User: The target is an arrestin-like N-terminal domain-containing protein from a Marinimicrobia bacterium.

Target sequence: MKRLIVLILLMAGTPTAQPAPLFEIDVRLRVVNSDMLYVVVQVDNRSGRKVTELAGYITESKPKERIVSEQRIVHVHPYDPVLTDGQTTIRGYTYPFEVSMDHRFRYHISRVTFRNDNRVFAWSPSDGLIRVE

Starting nanobody, numbered sequentially along the chain: QVKLQESGGGLVQPGESLTLSCAVSVRLSPDWPMGWYRQAPGKQREMVASIIFDDFTSYLDSVKGRFTVSRDNTKNTVKLQMNSLKPEDTAIYYCNANRNSGSGDENYWGQGTQVTVSS

Modelled complex:
């Protein structure tokens, strides 16, 4: 009886494949002195879990997603206080700026770990958590 | 070597204000994130406010609208204006400066300053 009800619910109302939005990433830019570009990455932890490590890359790309540089940025080192659910972390990097530049900047989480969990994940909005170790 | 020294803590009543200040022993590039963490007895240290490039800020949700972080790079200081203080804000407040690099950690902490909001 209960197993048939559970199977019916799973078949009738199974969750979509759409990943949960565990993190929110915001990338902000500001031109300074007409020759420098400040790139700021904000990551909001919405995972419901305590994050013990969070690292990734700022990618600089030209139109049609040609990547021209990658800069490693660590938001949470293993030695840092954990990033709890609802907390935000910001990091940045300074790039040279040219007036005709039409580059895009994105941040990609390549490594995240959680307290009481020895697995290592990458994360994206479309794929969610993908175990990488 | 980078040294951070907090000041401005104390005992206050609920609803009062305090200004914390963090003196930094050397000039730091604007792209060093700096900020304030706090630790209450029996709890883990948590980020309260962070600032980069003088004006990109981030706050703990429970302090948004009450606390304001600011940075004066000409004076090598970071400040935390704490308004509408509540008993749950009672903690040791730590100044932090760190820098990401591809291979190294430069992560510095002050010794902390006590903030006590009477209940």
């Amino acid at each position: 009886m209960k197993r048939l009800i559970v199977l019916i619910l799973l078949m009738a109302g199974t969750p979509t494949a759409q990943p949960a939005p565990l993190f929110e990433i915001d990338v902000r830019l500001r031109v300074v002195n007409s020759d420098m570009l400040y790139v700021v990455v904000q990551v909001d932890n919405r995972s419901g879990r305590k994050v013990t490590e969070l690292a990734g890359y700022i990618t600089e790309s030209k139109p049609k997603e040609r990547i021209v540089s990658e800069q490693r940025i660590v938001h949470v080192h293993p030695y840092d206080p954990v990033l709890t659910d609802g907390q935000t972390t910001i990091r940045g990097y300074t790039y040279p700026f040219e007036v005709s530049m039409d580059h895009r900047f994105r941040y990609h989480i390549s490594r995240v770990t959680f307290r009481n969990d020895n697995r290592v994940f990458a994360w994206s909005p479309s794929d969610g958590l993908i175990r990488v170790e | 070597q980078v040294k951070l020294q907090e000041s401005g803590g104390g005992l206050v009543q609920p609803g009062e204000s305090l200004t914390l200040s963090c003196a930094v022993s050397v000039r730091l590039s604007p792209d060093w994130p700096m900020g304030w963490y706090r630790q209450a007895p029996g709890k883990q240290r948590e980020m309260v406010a962070s600032i980069i490039f003088d004006d990109f800020t981030s706050y703990l949700d429970s302090v948004k609208g009450r606390f304001t972080v600011s940075r004066d790079n000409t004076k090598n200081t970071v400040k935390l204006q704490m308004n509408s203080l509540k008993p749950e804000d009672t903690a040791i407040y730590y100044c932090n400066a760190n820098r990401n690099s591809g291979s190294g950690d430069e992560n510095y902490w002050g010794q902390g300053t006590q903030v006590t909001v009477s209940s």

All structures and binding effects here come from computation rather than measurement.

Would replacing D with S at position 31 and S with Y at position 50 make the nanobody a stronger or a weaker candidate?

Reply: Far weaker, the predictions suggest, so the start remains the reference. The binder's D31, in CDR1, only grazes target G92 and T94, while S50, in CDR2, rests against target I90. The variant has no reliable pose. Tyrosine may be too bulky beside I90, but neither replacement is tested alone.

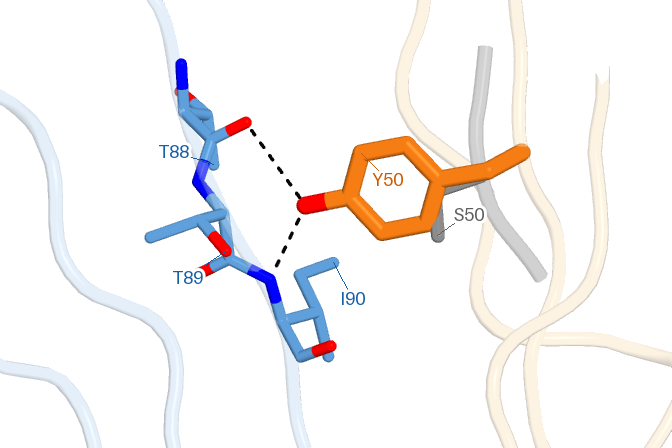
S to Y at position 50 is shown near target T88, T89 and I90, with the old side chain gray, the new one orange and target residues blue. Dashes in these pictures mark polar contacts in a single prediction; the description keeps to bonds found in a majority of the models.

User: Do D to E at position 55 and N to Q at position 100 bring about stronger binding than the reference's?

Reply: Yes, stronger binding is predicted, and this variant becomes the reference. In CDR2, the longer E55 keeps the salt bridge to target R30 and also lies against that arginine, which may explain the gain. In CDR3, Q100 gives up N100's close contacts with target I73, V74 and R91, including a hydrogen bond to the V74 backbone, and only brushes I73 and G92.

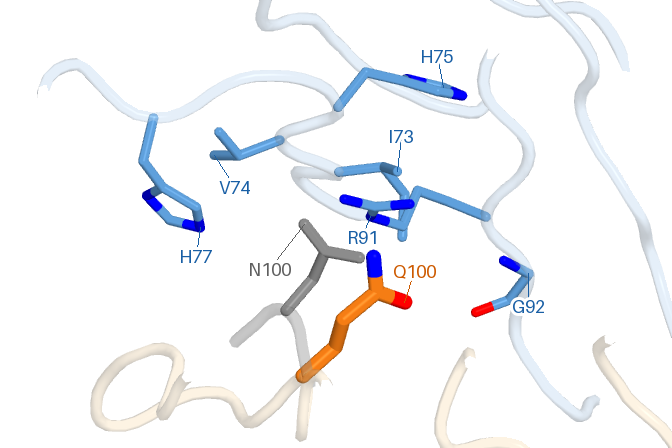
N to Q at position 100 is shown with target I73, V74, H75, H77, R91 and G92.

User: Is S to N at position 58, with S to T at position 101, beneficial, detrimental or neutral?

Reply: Detrimental, as modelled. The binder's N58, in CDR2, hydrogen-bonds to the backbone of target T88 and nestles against T88 and I90, much where serine does. Position 101, in CDR3, makes no lasting contact either way. Elsewhere, Q100 gains a bond to target V74, but binder Q44, S50 and I52 lose contacts. It is unclear which replacement is responsible.

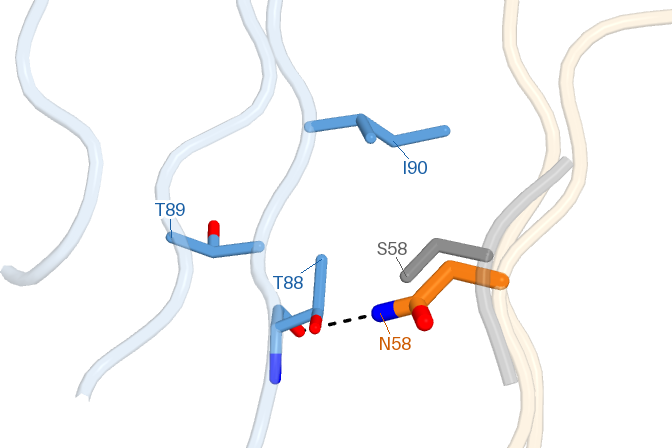
S to N at position 58 is shown with target T88, T89 and I90.

User: Would P to L at position 33, with G to S at position 102, give a stronger or a weaker candidate?

Reply: Stronger, by prediction, and both replacements carry into the new reference. In CDR1, P33 touches target R91, whereas L33 spans both I90 and R91. Leucine plausibly suits the nonpolar surface of isoleucine and the arginine's stem. In CDR3, S102 adds a faint contact with target Y93, and Q100 engages V74, though a few other contacts fade. The credit belongs to the pair.

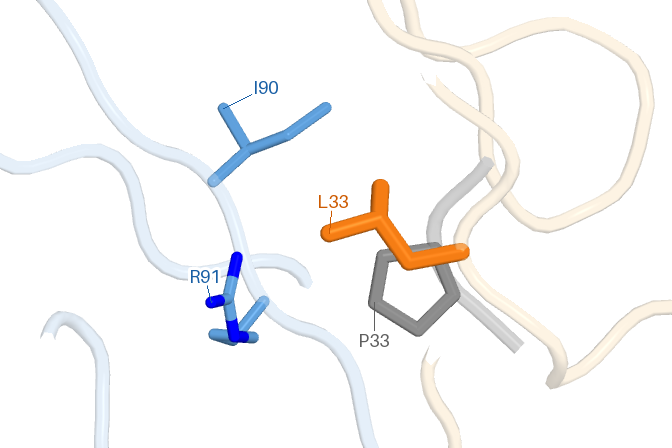
P to L at position 33 is shown with target I90 and R91.

User: Do F to I at position 53 and D to G at position 105 strengthen binding?

Reply: No, predicted binding weakens greatly. In the reference, CDR2's F53 covers target Y38, V40, G92 and Y93, and CDR3's D105 hydrogen-bonds to target H77. No dependable pose emerges for the variant. Isoleucine lacks the flat ring and glycine has no side chain to bond with, so either could matter.

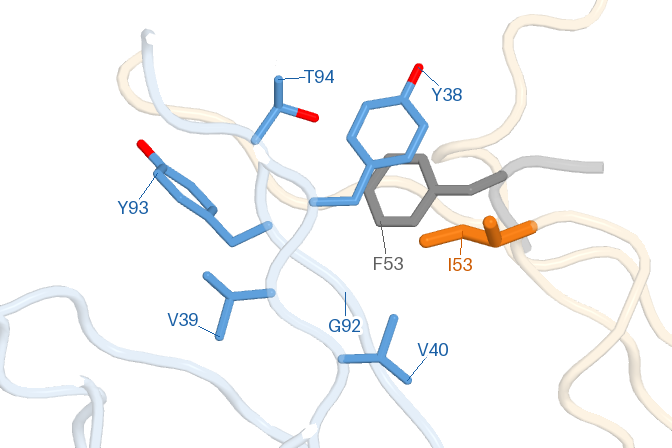
F to I at position 53 is shown with target Y38, V39, V40, G92, Y93 and T94.

User: Which label fits F to L at position 56 with D to S at position 105: beneficial, detrimental or neutral?

Reply: Strongly detrimental, in the model. The binder's F56, in CDR2, lies across target R28, R30 and V40, but leucine reaches only V40. S105 preserves the hydrogen bond to target H77, which points suspicion toward the lost ring.

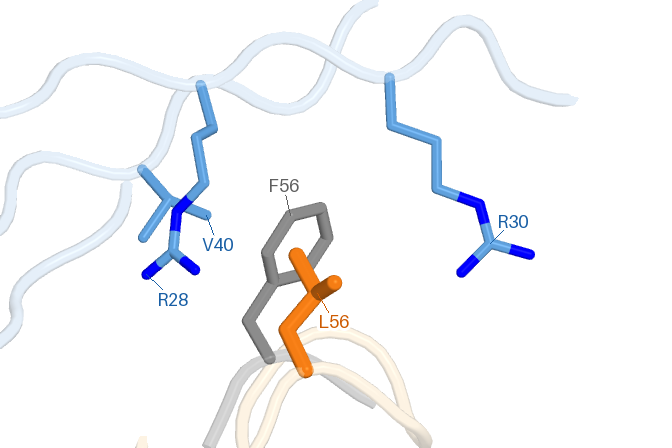
F to L at position 56 is shown with target R28, R30 and V40.

User: Would R to V at position 99 make a stronger or a weaker candidate?

Reply: Much weaker, it seems from the prediction. The binder's R99 has no steady target contact, and valine merely skims target R30. Yet the pose shifts, and binder L33, R45 and I52 lose their contacts with target I90, P81 and V40, respectively. The arginine may support CDR3's shape, though the contacts cannot establish that.

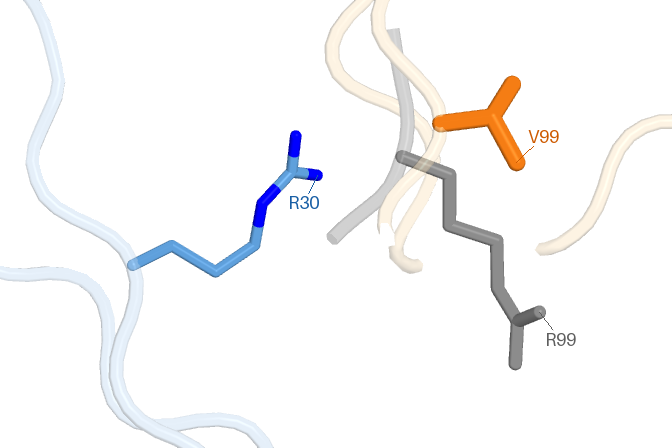
R to V at position 99 is shown near target R30, with the old binder laid onto the new pose.

User: Does binding improve with F to R at position 53 and D to S at position 105?

Reply: No, it is expected to be far weaker, and the variant finds no convincing pose. Arginine would put a charge on the largely nonpolar patch around target Y38 and V40, near the positive R30. That is a plausible mismatch, although binder D105, the partner of target H77, changes too.

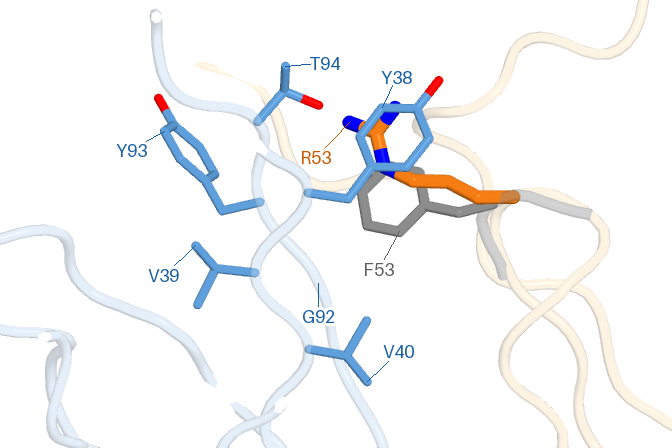
F to R at position 53 is shown with target Y38, V39, V40, G92, Y93 and T94, with the variant laid onto the earlier design's pose.

User: How would you label P to I at position 30 with D to Q at position 105?

Reply: Detrimental, as computed. The binder's I30, in CDR1, meets target Y38 more fully than proline does, and Q105 keeps the bond to target H77 while adding one to Y79. Binder Q100 loses its packing against target V74, but the otherwise richer contacts do not explain the decline.

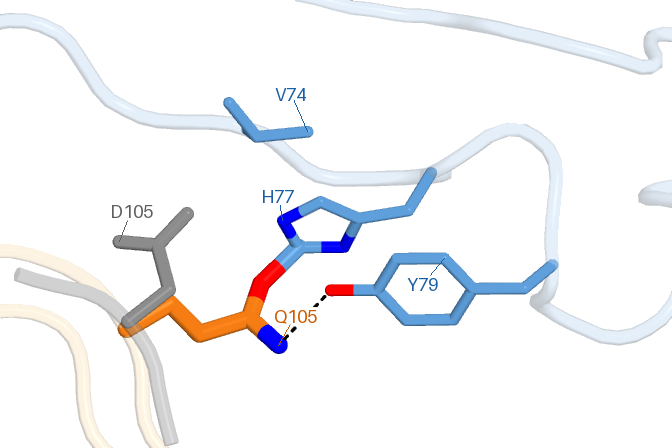
D to Q at position 105 is shown with target V74, H77 and Y79.

User: Would F to G at position 53, with N to Q at position 107, be stronger or weaker?

Reply: Far weaker, by prediction. The binder's G53 hardly reaches target Y38 and leaves the rest of the ring's patch uncovered, while nearby I52 and E55 lose packing against target G92 and R30. CDR3 position 107 stays marginal near target Y79, so the missing ring is the likelier cause.

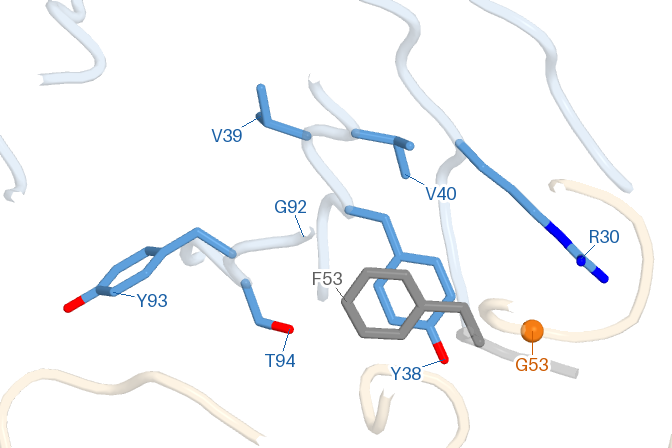
F to G at position 53 is shown with target R30, Y38, V39, V40, G92, Y93 and T94.

User: Does D to N at position 31 bring about stronger binding?

Reply: No, predicted binding roughly matches the reference, which stays unchanged. Both side chains only brush target T94, so the negative charge here seems to contribute little.

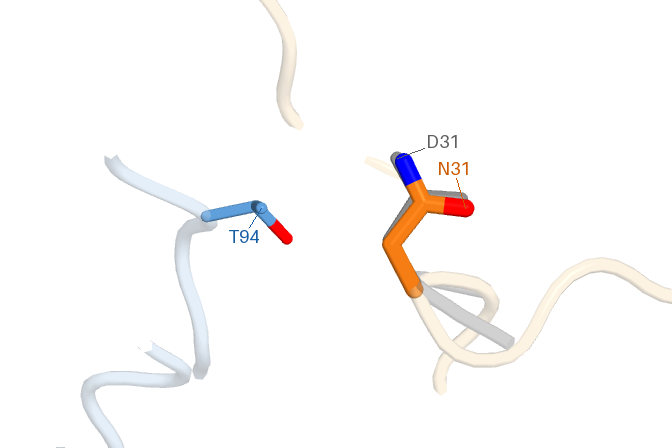
D to N at position 31 is shown with target T94.

User: Is L to E at position 33 beneficial, detrimental or neutral?

Reply: Detrimental, in the prediction. The binder's E33 forms a salt bridge with target R91 but gives up leucine's packing against I90 and R91. Nonpolar coverage appears to be worth more here than a charge pair, perhaps because glutamate is costly to strip of water.

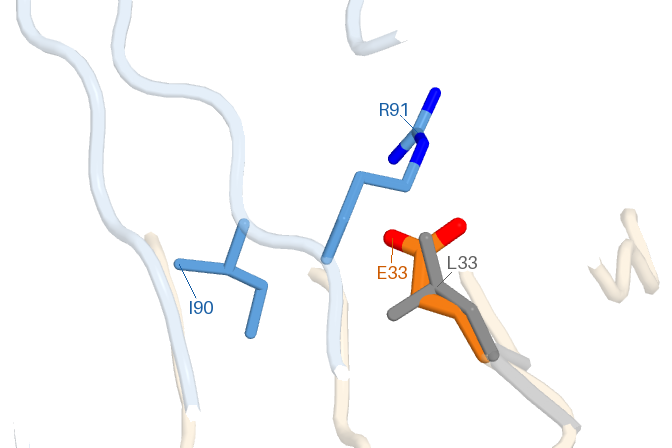
L to E at position 33 is shown with target I90 and R91.

User: Would T to V at position 57, with S to L at position 102, make a stronger or a weaker candidate?

Reply: Neither, as it is modelled to be about equivalent, and the reference stands. CDR2 position 57 grazes target I90 with either residue, and binder L102 skims target Q71 as well as Y93. Such glancing contacts probably bury little of the added nonpolar surface.

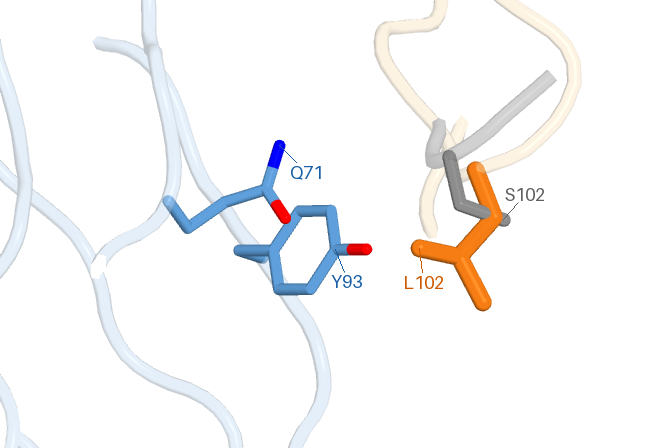
S to L at position 102 is shown with target Q71 and Y93.

User: Do L to I at position 33 and D to E at position 105 strengthen binding?

Reply: No, computed binding falls sharply. The binder's I33 still meets target I90 and R91, and E105 still bonds to target H77. Some contacts appear elsewhere, but binder I52 and F53 slip off target G92, and F53 also leaves Y93. Isoleucine's branching near the backbone might unseat CDR2, though E105 cannot be ruled out.

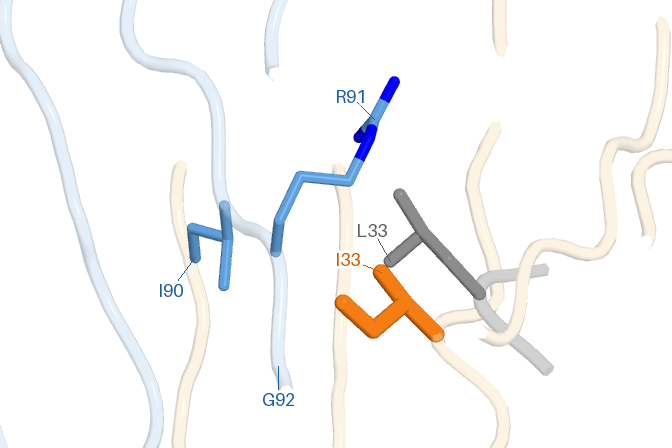
L to I at position 33 is shown with target I90, R91 and G92.

User: Which label fits F to L at position 56 on its own?

Reply: Strongly detrimental, as predicted without any change at position 105. Leucine again keeps target V40 but loses R28 and R30, and binder L33, I52 and F53 also shed contacts. An aromatic face can lie along arginine side chains and attract their charge, which leucine probably cannot match.

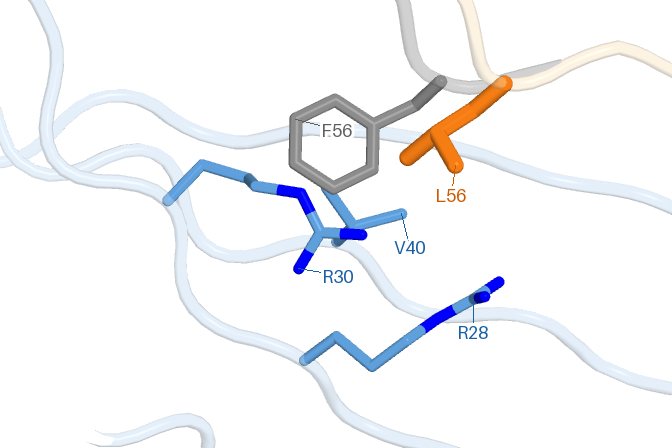
F to L at position 56 is shown with target R28, R30 and V40.

User: Would S to N at position 58 alone give a stronger or a weaker candidate?

Reply: Stronger, the prediction indicates, and it becomes the reference. Here serine only rests against target I90. Asparagine keeps that contact, leans on T88 and hydrogen-bonds to its backbone, a natural role for an amide beside a strand. The earlier decline may therefore reflect T101, although that variant also lacks L33 and S102.

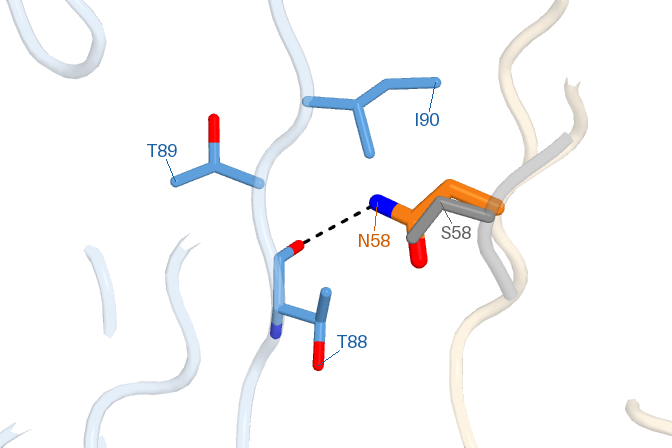
S to N at position 58 is shown with target T88, T89 and I90.

User: Which design is best overall, and what does this target want?

Reply: The best carries L33, E55, N58, Q100 and S102, and is predicted to bind far better than the start, with a confidently modelled interface.

Final sequence: QVKLQESGGGLVQPGESLTLSCAVSVRLSPDWLMGWYRQAPGKQREMVASIIFDEFTNYLDSVKGRFTVSRDNTKNTVKLQMNSLKPEDTAIYYCNANRQSSSGDENYWGQGTQVTVSS

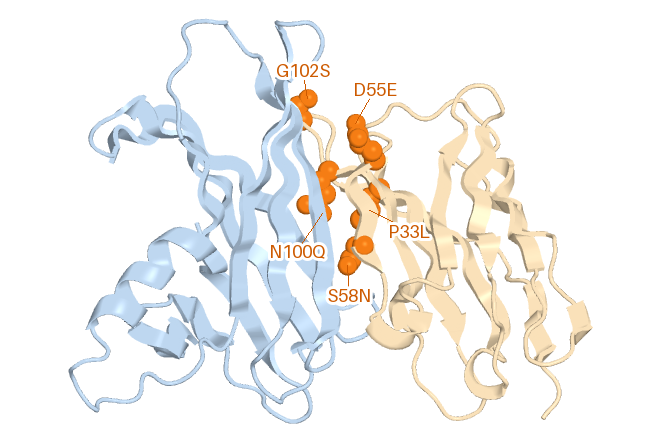
The whole final complex is shown with the target pale blue, the binder pale orange and side chains that differ from the start as orange spheres.

The predictions favor covering the target's strands with aromatic and nonpolar side chains: binder F56 over R28, R30 and V40, F53 over Y38, V40, G92 and Y93, and L33 over I90 and R91. The case for F56 is the clearest, since F53 is never replaced alone.

Around that core, they favor polar partners: binder E55 for target R30, N58 for the T88 backbone, Q100 for the V74 backbone and D105 for H77. Every variant replacing D105 fares worse, though always alongside another change. Framework Y37 and R45 meet target P81, and Q44 bonds to target R115.

Binder positions 31, 57 and 102 appear tolerant of the replacements tried. The predictions argue against removing either aromatic ring, trading L33's packing for a salt bridge, or assuming that R99 is expendable because it lacks a steady target contact.